# Mutational analysis of a minibinder against depactin

The site on depactin, an actin-binding protein from the starfish Asterias, posed a problem of mixed chemistry. An exposed isoleucine and methionine lay among lysines and serines on a helical surface, so a binder had to cover nonpolar side chains while accommodating charged and polar neighbors.

Target sequence: PQSGTALDENVKEEIRAFKMDQSKVKVPWMLLEIVQNDDRIDVVKVTKKAGPSDNLETLREELKQREVVYFVLDYEPSEEKRAKHNIPKGKTYPLTCFWSMETANIKLKMKYSSTVGTLKSATSTLKTYLEAHDFDDLSEEAIGDKIKNF

Starting binder sequence: DDDDDDDRRFRLIVRILLDYEERKDPREARYIRRLYRLFYRYVAENPRYGRVYGEERRRYERELQ

The binder was a 65-residue design with three helices. All structures and binding effects below are model predictions, and experiments might show otherwise. Each mutant was built from and compared with the baseline, the best design up to that point, and mutations always refer to the binder.

## 1. I32A + Y53K + E61D

Within the binder, I32A + Y53K + E61D greatly decreased predicted affinity. In the starting design, I32 on helix 2 had packed against target I106, while on helix 3, Y53 had covered target M110 and S114 and E61 had only grazed target K107. The mutant could not be placed with confidence. Loss of nonpolar surface was a plausible cause, although the mutations could not be separated.

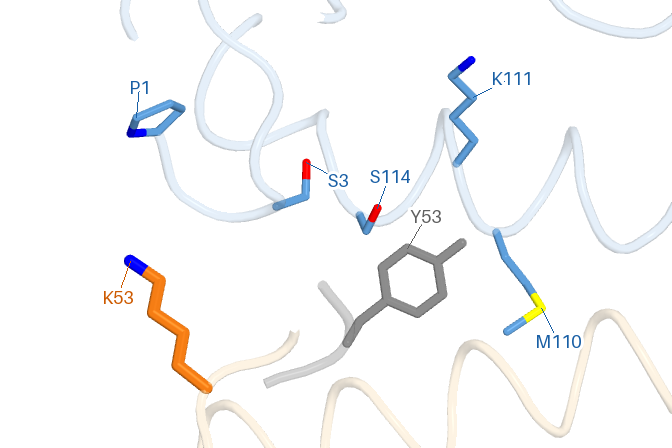
Y53K overlaid on the baseline pose near target M110, K111 and S114, with the old side chain gray, the new one orange and target residues blue. In every panel, a dashed line is a polar contact in that particular model; a bond that most other predictions lack is treated as absent in the text.

## 2. P47V + R51K

For the binder carrying P47V + R51K, predicted association was strongly disfavored, and no reliable pose emerged. Both helix 3 residues had rested against target Q2, with R51 also forming a backbone-to-backbone hydrogen bond. Lysine retains both the charge and the backbone groups of arginine, so these contacts offered little explanation. Replacing the rigid proline may have altered the start of the helix.

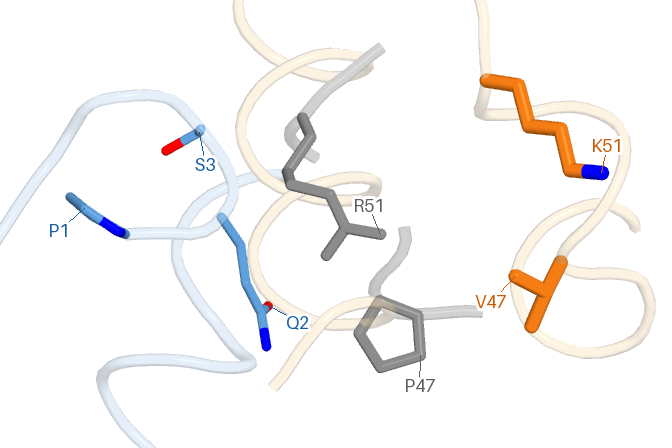
P47V + R51K overlaid on the baseline pose beside target P1, Q2 and S3.

## 3. F39W + P47E

Introducing F39W + P47E produced a steep decline in predicted binding. F39 on helix 2 had packed against target M110, and P47 against target Q2; the mutant's placement was uncertain. The larger indole ring might have fitted poorly beside the methionine, but removal of the proline could equally have been responsible.

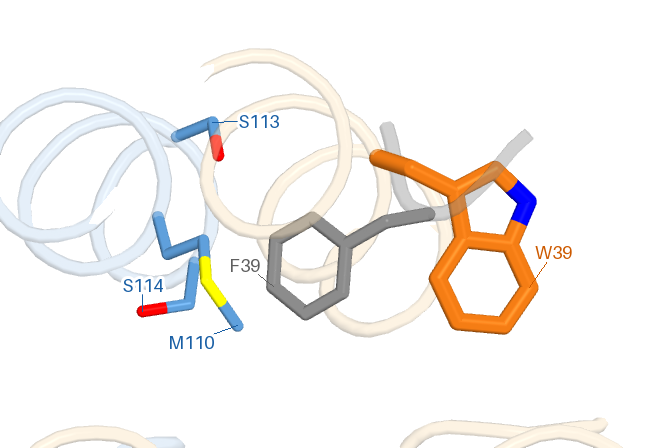
F39W overlaid on the baseline pose near target M110, S113 and S114.

## 4. E21R + E61D

With E21R + E61D, the binder was expected to bind more tightly, and this mutant became the baseline. E21 on helix 1 had hydrogen-bonded to target N105 and the backbone of I106, and had packed against I106 and K107. R21 lost these interactions and brought a positive charge near target K107, while D61 made no persistent contact. Binder Y20 exchanged its packing on target I106 for a backbone hydrogen bond with K107. These contacts did not readily explain the gain.

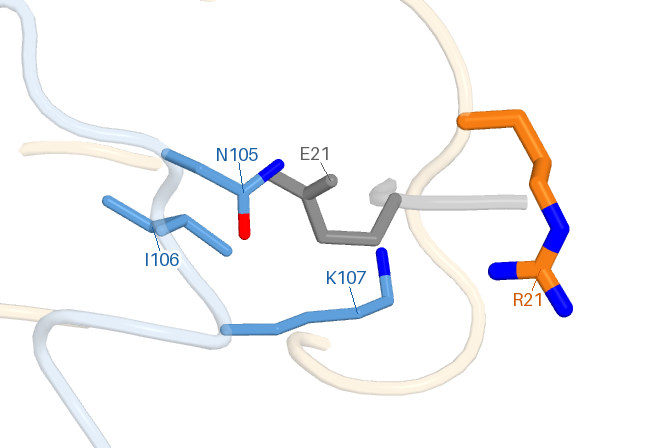
E21R beside target N105, I106 and K107.

## 5. R21E + G54D

The R21E + G54D change sharply reduced predicted affinity. E21 recovered its earlier hydrogen bonds and packing, and D54 on helix 3 pressed against target G4, which the glycine had scarcely reached. However, the pose shifted: binder L18 left target M110, and binder Y20 lost its bond to target K107. Restoring favorable local contacts was thus no guarantee of a better interface overall.

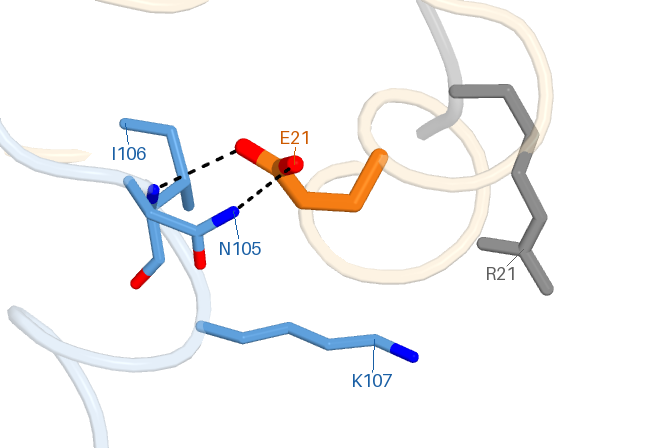
R21E beside target N105, I106 and K107.

## 6. Y20D + F39M + R58H

For the binder carrying Y20D + F39M + R58H, modelled association was far less favorable than for the baseline. D20 kept the backbone hydrogen bond with target K107, M39 still packed on target M110, and H58, like the arginine, only brushed the target's N-terminus. The binder nevertheless moved, gaining a salt bridge from R37 to target E102 while its V43 left target S113 and S114. The flexible methionine may have positioned helix 2 less well than the aromatic ring had.

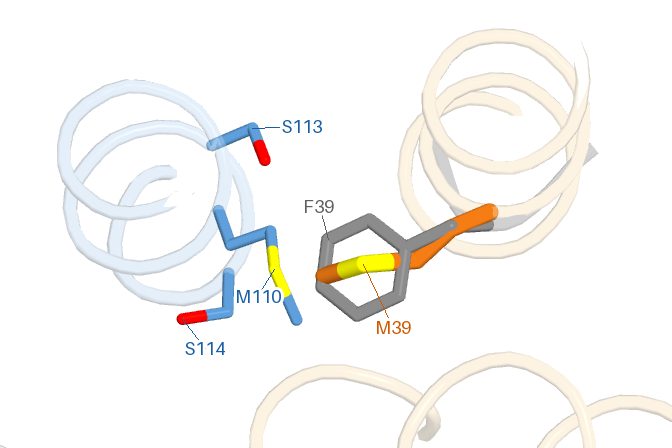
F39M near target M110, S113 and S114.

## 7. I32L + Y36H + E55Q

Introducing I32L + Y36H + E55Q gave a decline in predicted binding. L32 largely withdrew from target I106, and position 55 stayed clear of the target. H36 on helix 2 preserved the tyrosine's packing on target I106, K109 and M110 and its hydrogen bond to S113. Binder F39 gained contact with target S114, and binder Y40 with target V116 and Y129, whereas binder V43 left target S113. The smaller, more polar histidine may have covered the same surface less effectively, though the contacts did not establish this.

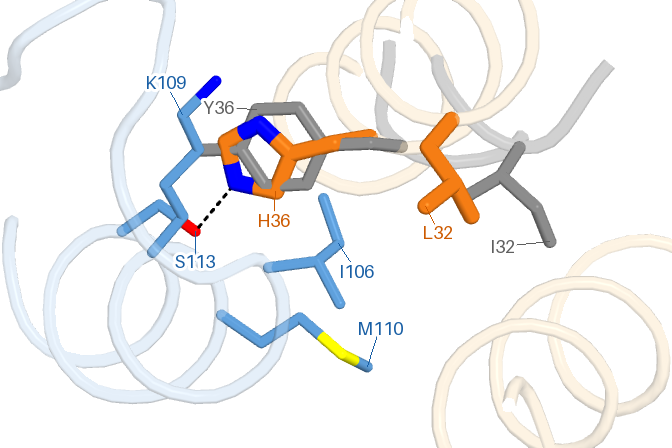
I32L + Y36H near target I106, K109, M110 and S113.

## 8. R21E + I32A + Y40K

With R21E + I32A + Y40K, tighter binding was expected, and all three mutations were carried into the new baseline. E21 again hydrogen-bonded to target N105 and the I106 backbone, replacing the positive charge near K107. K40 on helix 2 kept the tyrosine's packing on target S113 and turned its hydrogen bond with target E131 into a salt bridge. A32 made only marginal contact with target I106.

Binder L18, Y36 and F39 gained packing on target K107, S113 and S114, respectively, while the Y20 backbone bond and the contact of binder V43 with target S113 were lost. Better charge matching at both edges of the site was a reasonable interpretation, but no single mutation could be credited.

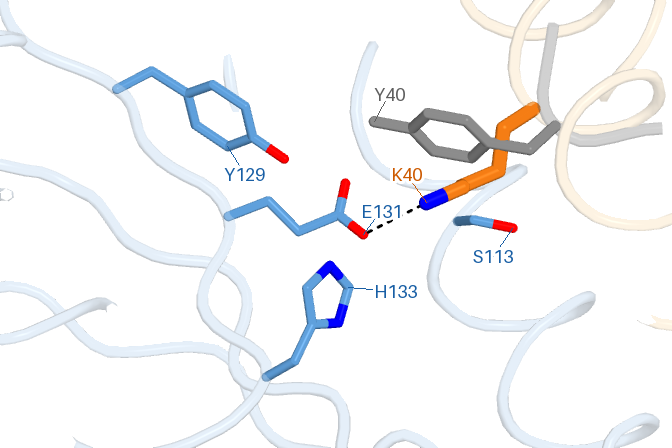
Y40K among target S113, Y129, E131 and H133.

## 9. Y53K + R57F + L64H

Within the binder, Y53K + R57F + L64H caused a large drop in predicted affinity and left the pose unresolved. On helix 3, Y53 had packed against target M110, K111 and S114, R57 had lain against target K107 despite their like charges, and L64 had made no lasting contact. Lysine at position 53 would remove a broad aromatic face and could repel target K111.

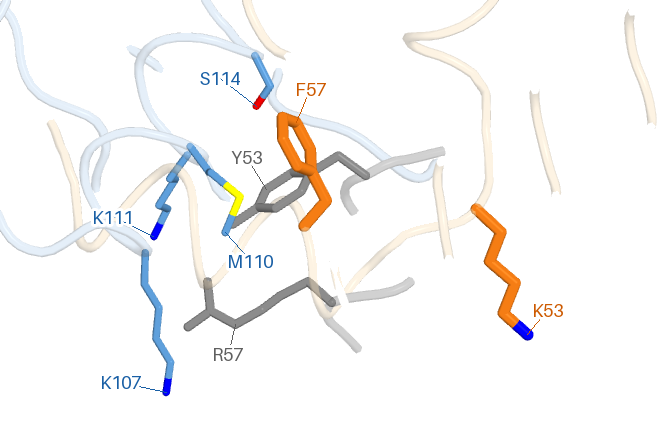
Y53K + R57F overlaid on the baseline pose near target K107, M110, K111 and S114.

## 10. Y53K + G54D

For the binder carrying Y53K + G54D, association was predicted to be much weaker. In a displaced pose, K53 abandoned the surface around target M110 and only skimmed target Q2, S3 and G4. D54 approached the like-charged target D42, where the glycine had made no stable contact. Binder Y36 lost its hydrogen bond to target S113 and binder F39 left target S114, suggesting that the disturbance spread to helix 2.

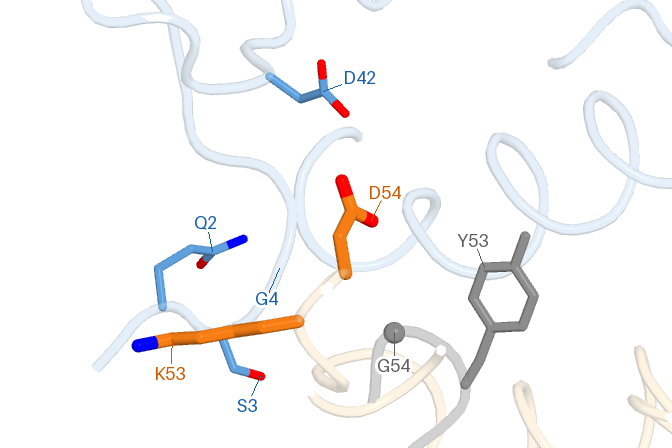
Y53K + G54D near target Q2, S3, G4 and D42, with the baseline binder overlaid on the new pose.

## 11. Y53K + R57F

Introducing Y53K + R57F led to a marked fall in computed binding. No dependable pose replaced the packing of Y53 around target M110 and of R57 on target K107. L64H had therefore not been necessary for the decline in mutant 9.

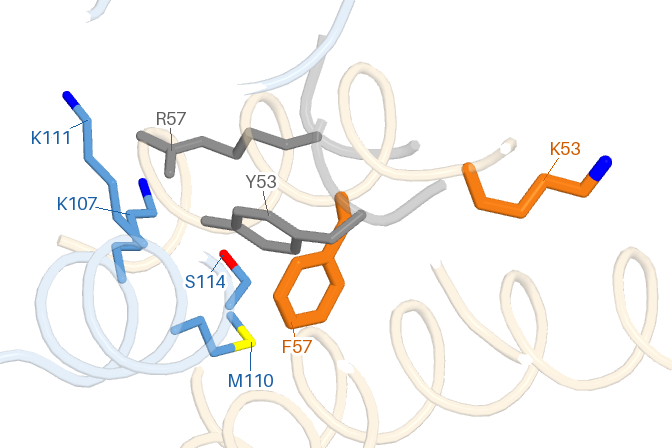
Y53K + R57F overlaid on the baseline pose beside target K107, M110, K111 and S114.

## 12. A32G + F39L + K40Q

With A32G + F39L + K40Q, the binder was expected to bind much less tightly, and its position was poorly defined. A32 had hardly reached target I106, but F39 had packed on target M110 and S114, and K40 had paired with target E131. Neutral glutamine cannot form that salt bridge, leucine offers less surface than phenylalanine, and glycine tends to destabilize helices. Any of these might have contributed.

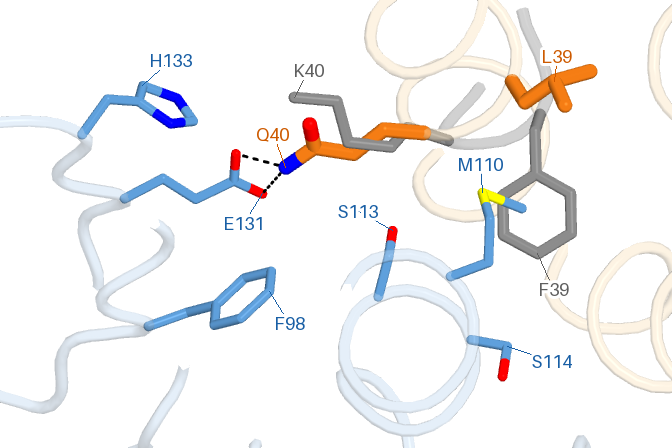
F39L + K40Q near target M110, S113, S114 and E131.

## 13. A44E + Y53K + G54D

The A44E + Y53K + G54D change greatly lowered predicted affinity, with no credible pose. Neither A44 on helix 2 nor G54 had held a steady contact. The direct loss was again presumably the packing of Y53 on target M110, K111 and S114, and the added glutamate did not compensate.

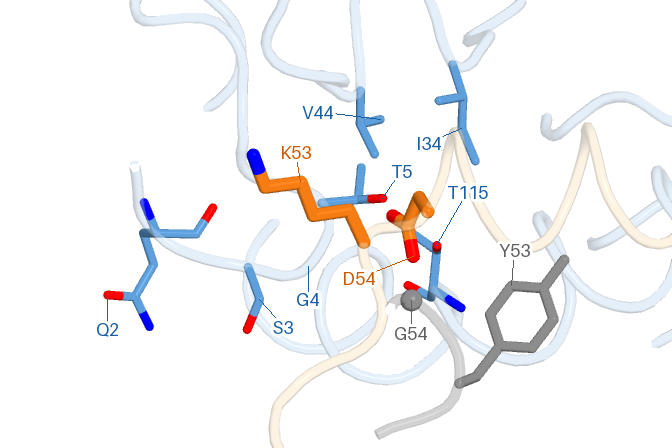
Y53K + G54D overlaid on the baseline pose near target Q2, S3, G4 and T115.

## 14. A32P + R58Y

For the binder carrying A32P + R58Y, computed association was heavily disfavored, and the binding mode was uncertain. The original residues had made only glancing contact with target I106 and S3, respectively, so lost contacts were an unlikely explanation. Proline lacks the amide hydrogen used in helical hydrogen bonding and may have distorted helix 2.

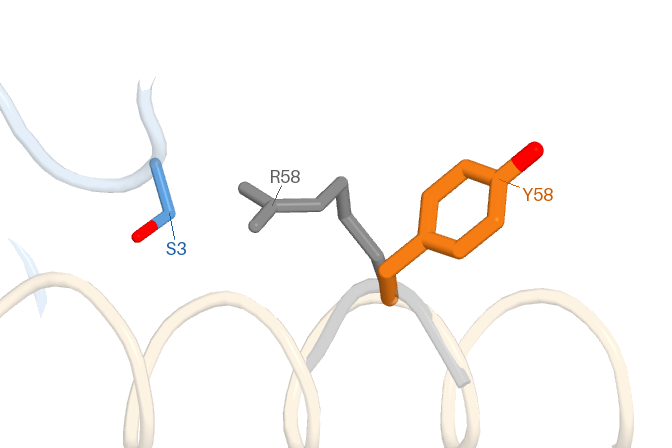
R58Y overlaid on the baseline pose beside target S3.

## 15. E22R + G54D + R57F

Introducing E22R + G54D + R57F gave no appreciable shift in predicted binding, and the baseline was retained. R22 on helix 1 gave up the glutamate's salt bridge with target K107, and binder R51 left target S3. Meanwhile, D54 packed on target G4 and formed a salt bridge with K111, and F57 kept the packing on target K107 without the repulsion. Gains and losses may have cancelled. Because G54D and R57F were tolerated here, Y53K became the likeliest common cause of the declines in mutants 9, 10, 11 and 13.

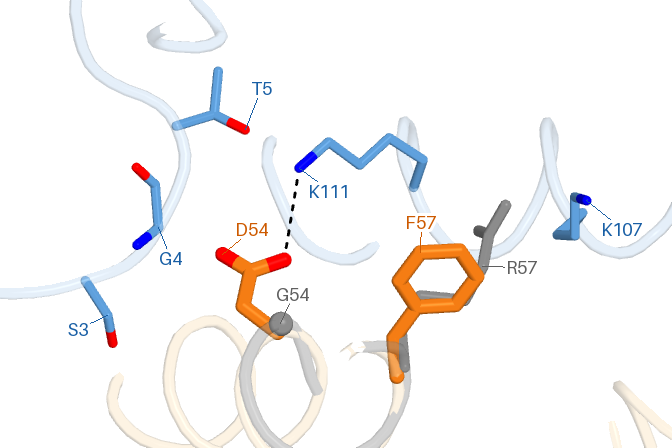
G54D + R57F near target G4, K107 and K111.

## 16. E21K + V43T + R58K

With E21K + V43T + R58K, far weaker binding was expected, and no trustworthy pose was obtained. E21 had hydrogen-bonded to target N105 and I106, V43 had packed on target S114, and R58 had grazed target S3. Lysine cannot accept those hydrogen bonds, and threonine adds polarity to a packing position. Since arginine at position 21 had accompanied a gain in mutant 4, positive charge alone was an insufficient explanation.

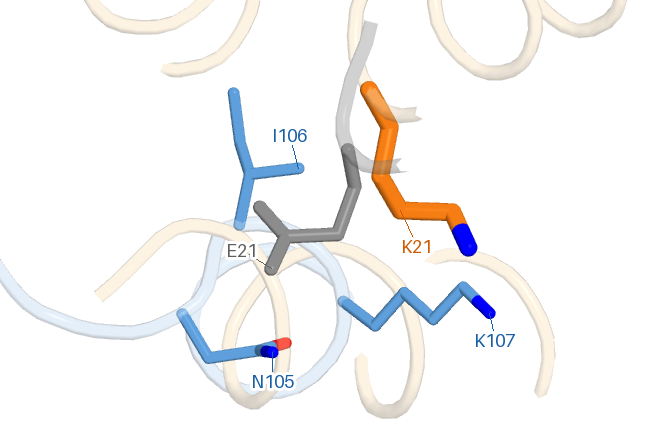
E21K overlaid on the baseline pose beside target N105, I106 and K107.

## 17. L18I + E22N + F39Y

Within the binder, L18I + E22N + F39Y severely decreased predicted affinity. L18 had packed on target K107 and M110, E22 had paired with K107, and F39 had covered target M110 and S114. The mutant adopted a different pose in which none of these positions maintained contact. A β-branched isoleucine or an added hydroxyl may have disturbed the fit around the methionine, compounded by loss of the salt bridge.

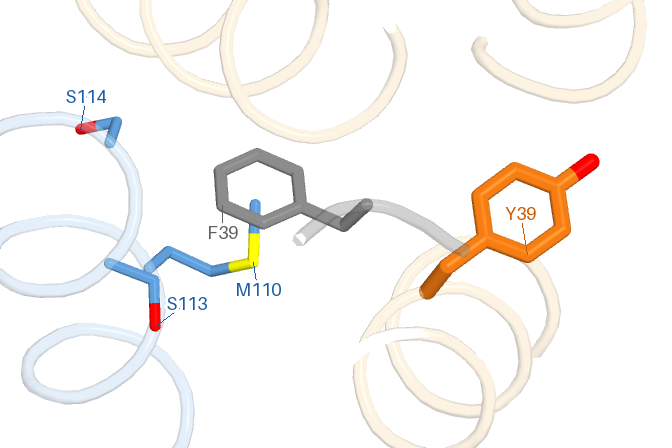
F39Y near target M110, S113 and S114.

## Final design and requirements of the site

The best design was mutant 8, which had a confidently modelled interface and was predicted to bind far better than the starting design. Its net changes were I32A + Y40K + E61D, position 21 having returned to glutamate.

Final binder sequence: DDDDDDDRRFRLIVRILLDYEERKDPREARYARRLYRLFKRYVAENPRYGRVYGEERRRYDRELQ

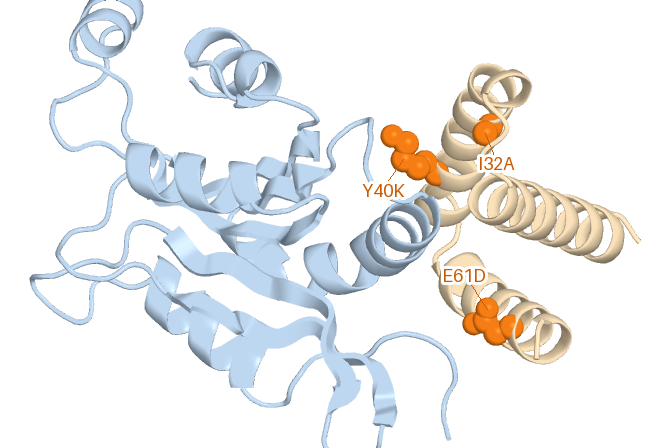
The final complex, with the target pale blue, the binder pale orange and side chains that differ from the start shown as orange spheres.

The predictions favored a nonpolar and aromatic enclosure of target M110, formed by binder L17, L18, Y36, F39 and Y53. L17 also covered target I106, Y36 hydrogen-bonded to target S113 and the K109 backbone, and V43 packed on target S114. Around this core, the favored design placed a hydrogen-bond acceptor at binder position 21 for target N105 and I106, an acid at 22 for target K107, and a base at 40 for target E131. These edges appeared more adaptable than the core, since positions 21 and 22 each tolerated arginine in one combination. Position 32 did not require a large side chain.

The predictions argued against lysine in place of Y53, against exchanging F39 even for similar residues, and more tentatively against replacing Y36 or P47 or placing glycine or proline at position 32. Because every mutant combined several mutations, these preferences remained inferences about individual positions.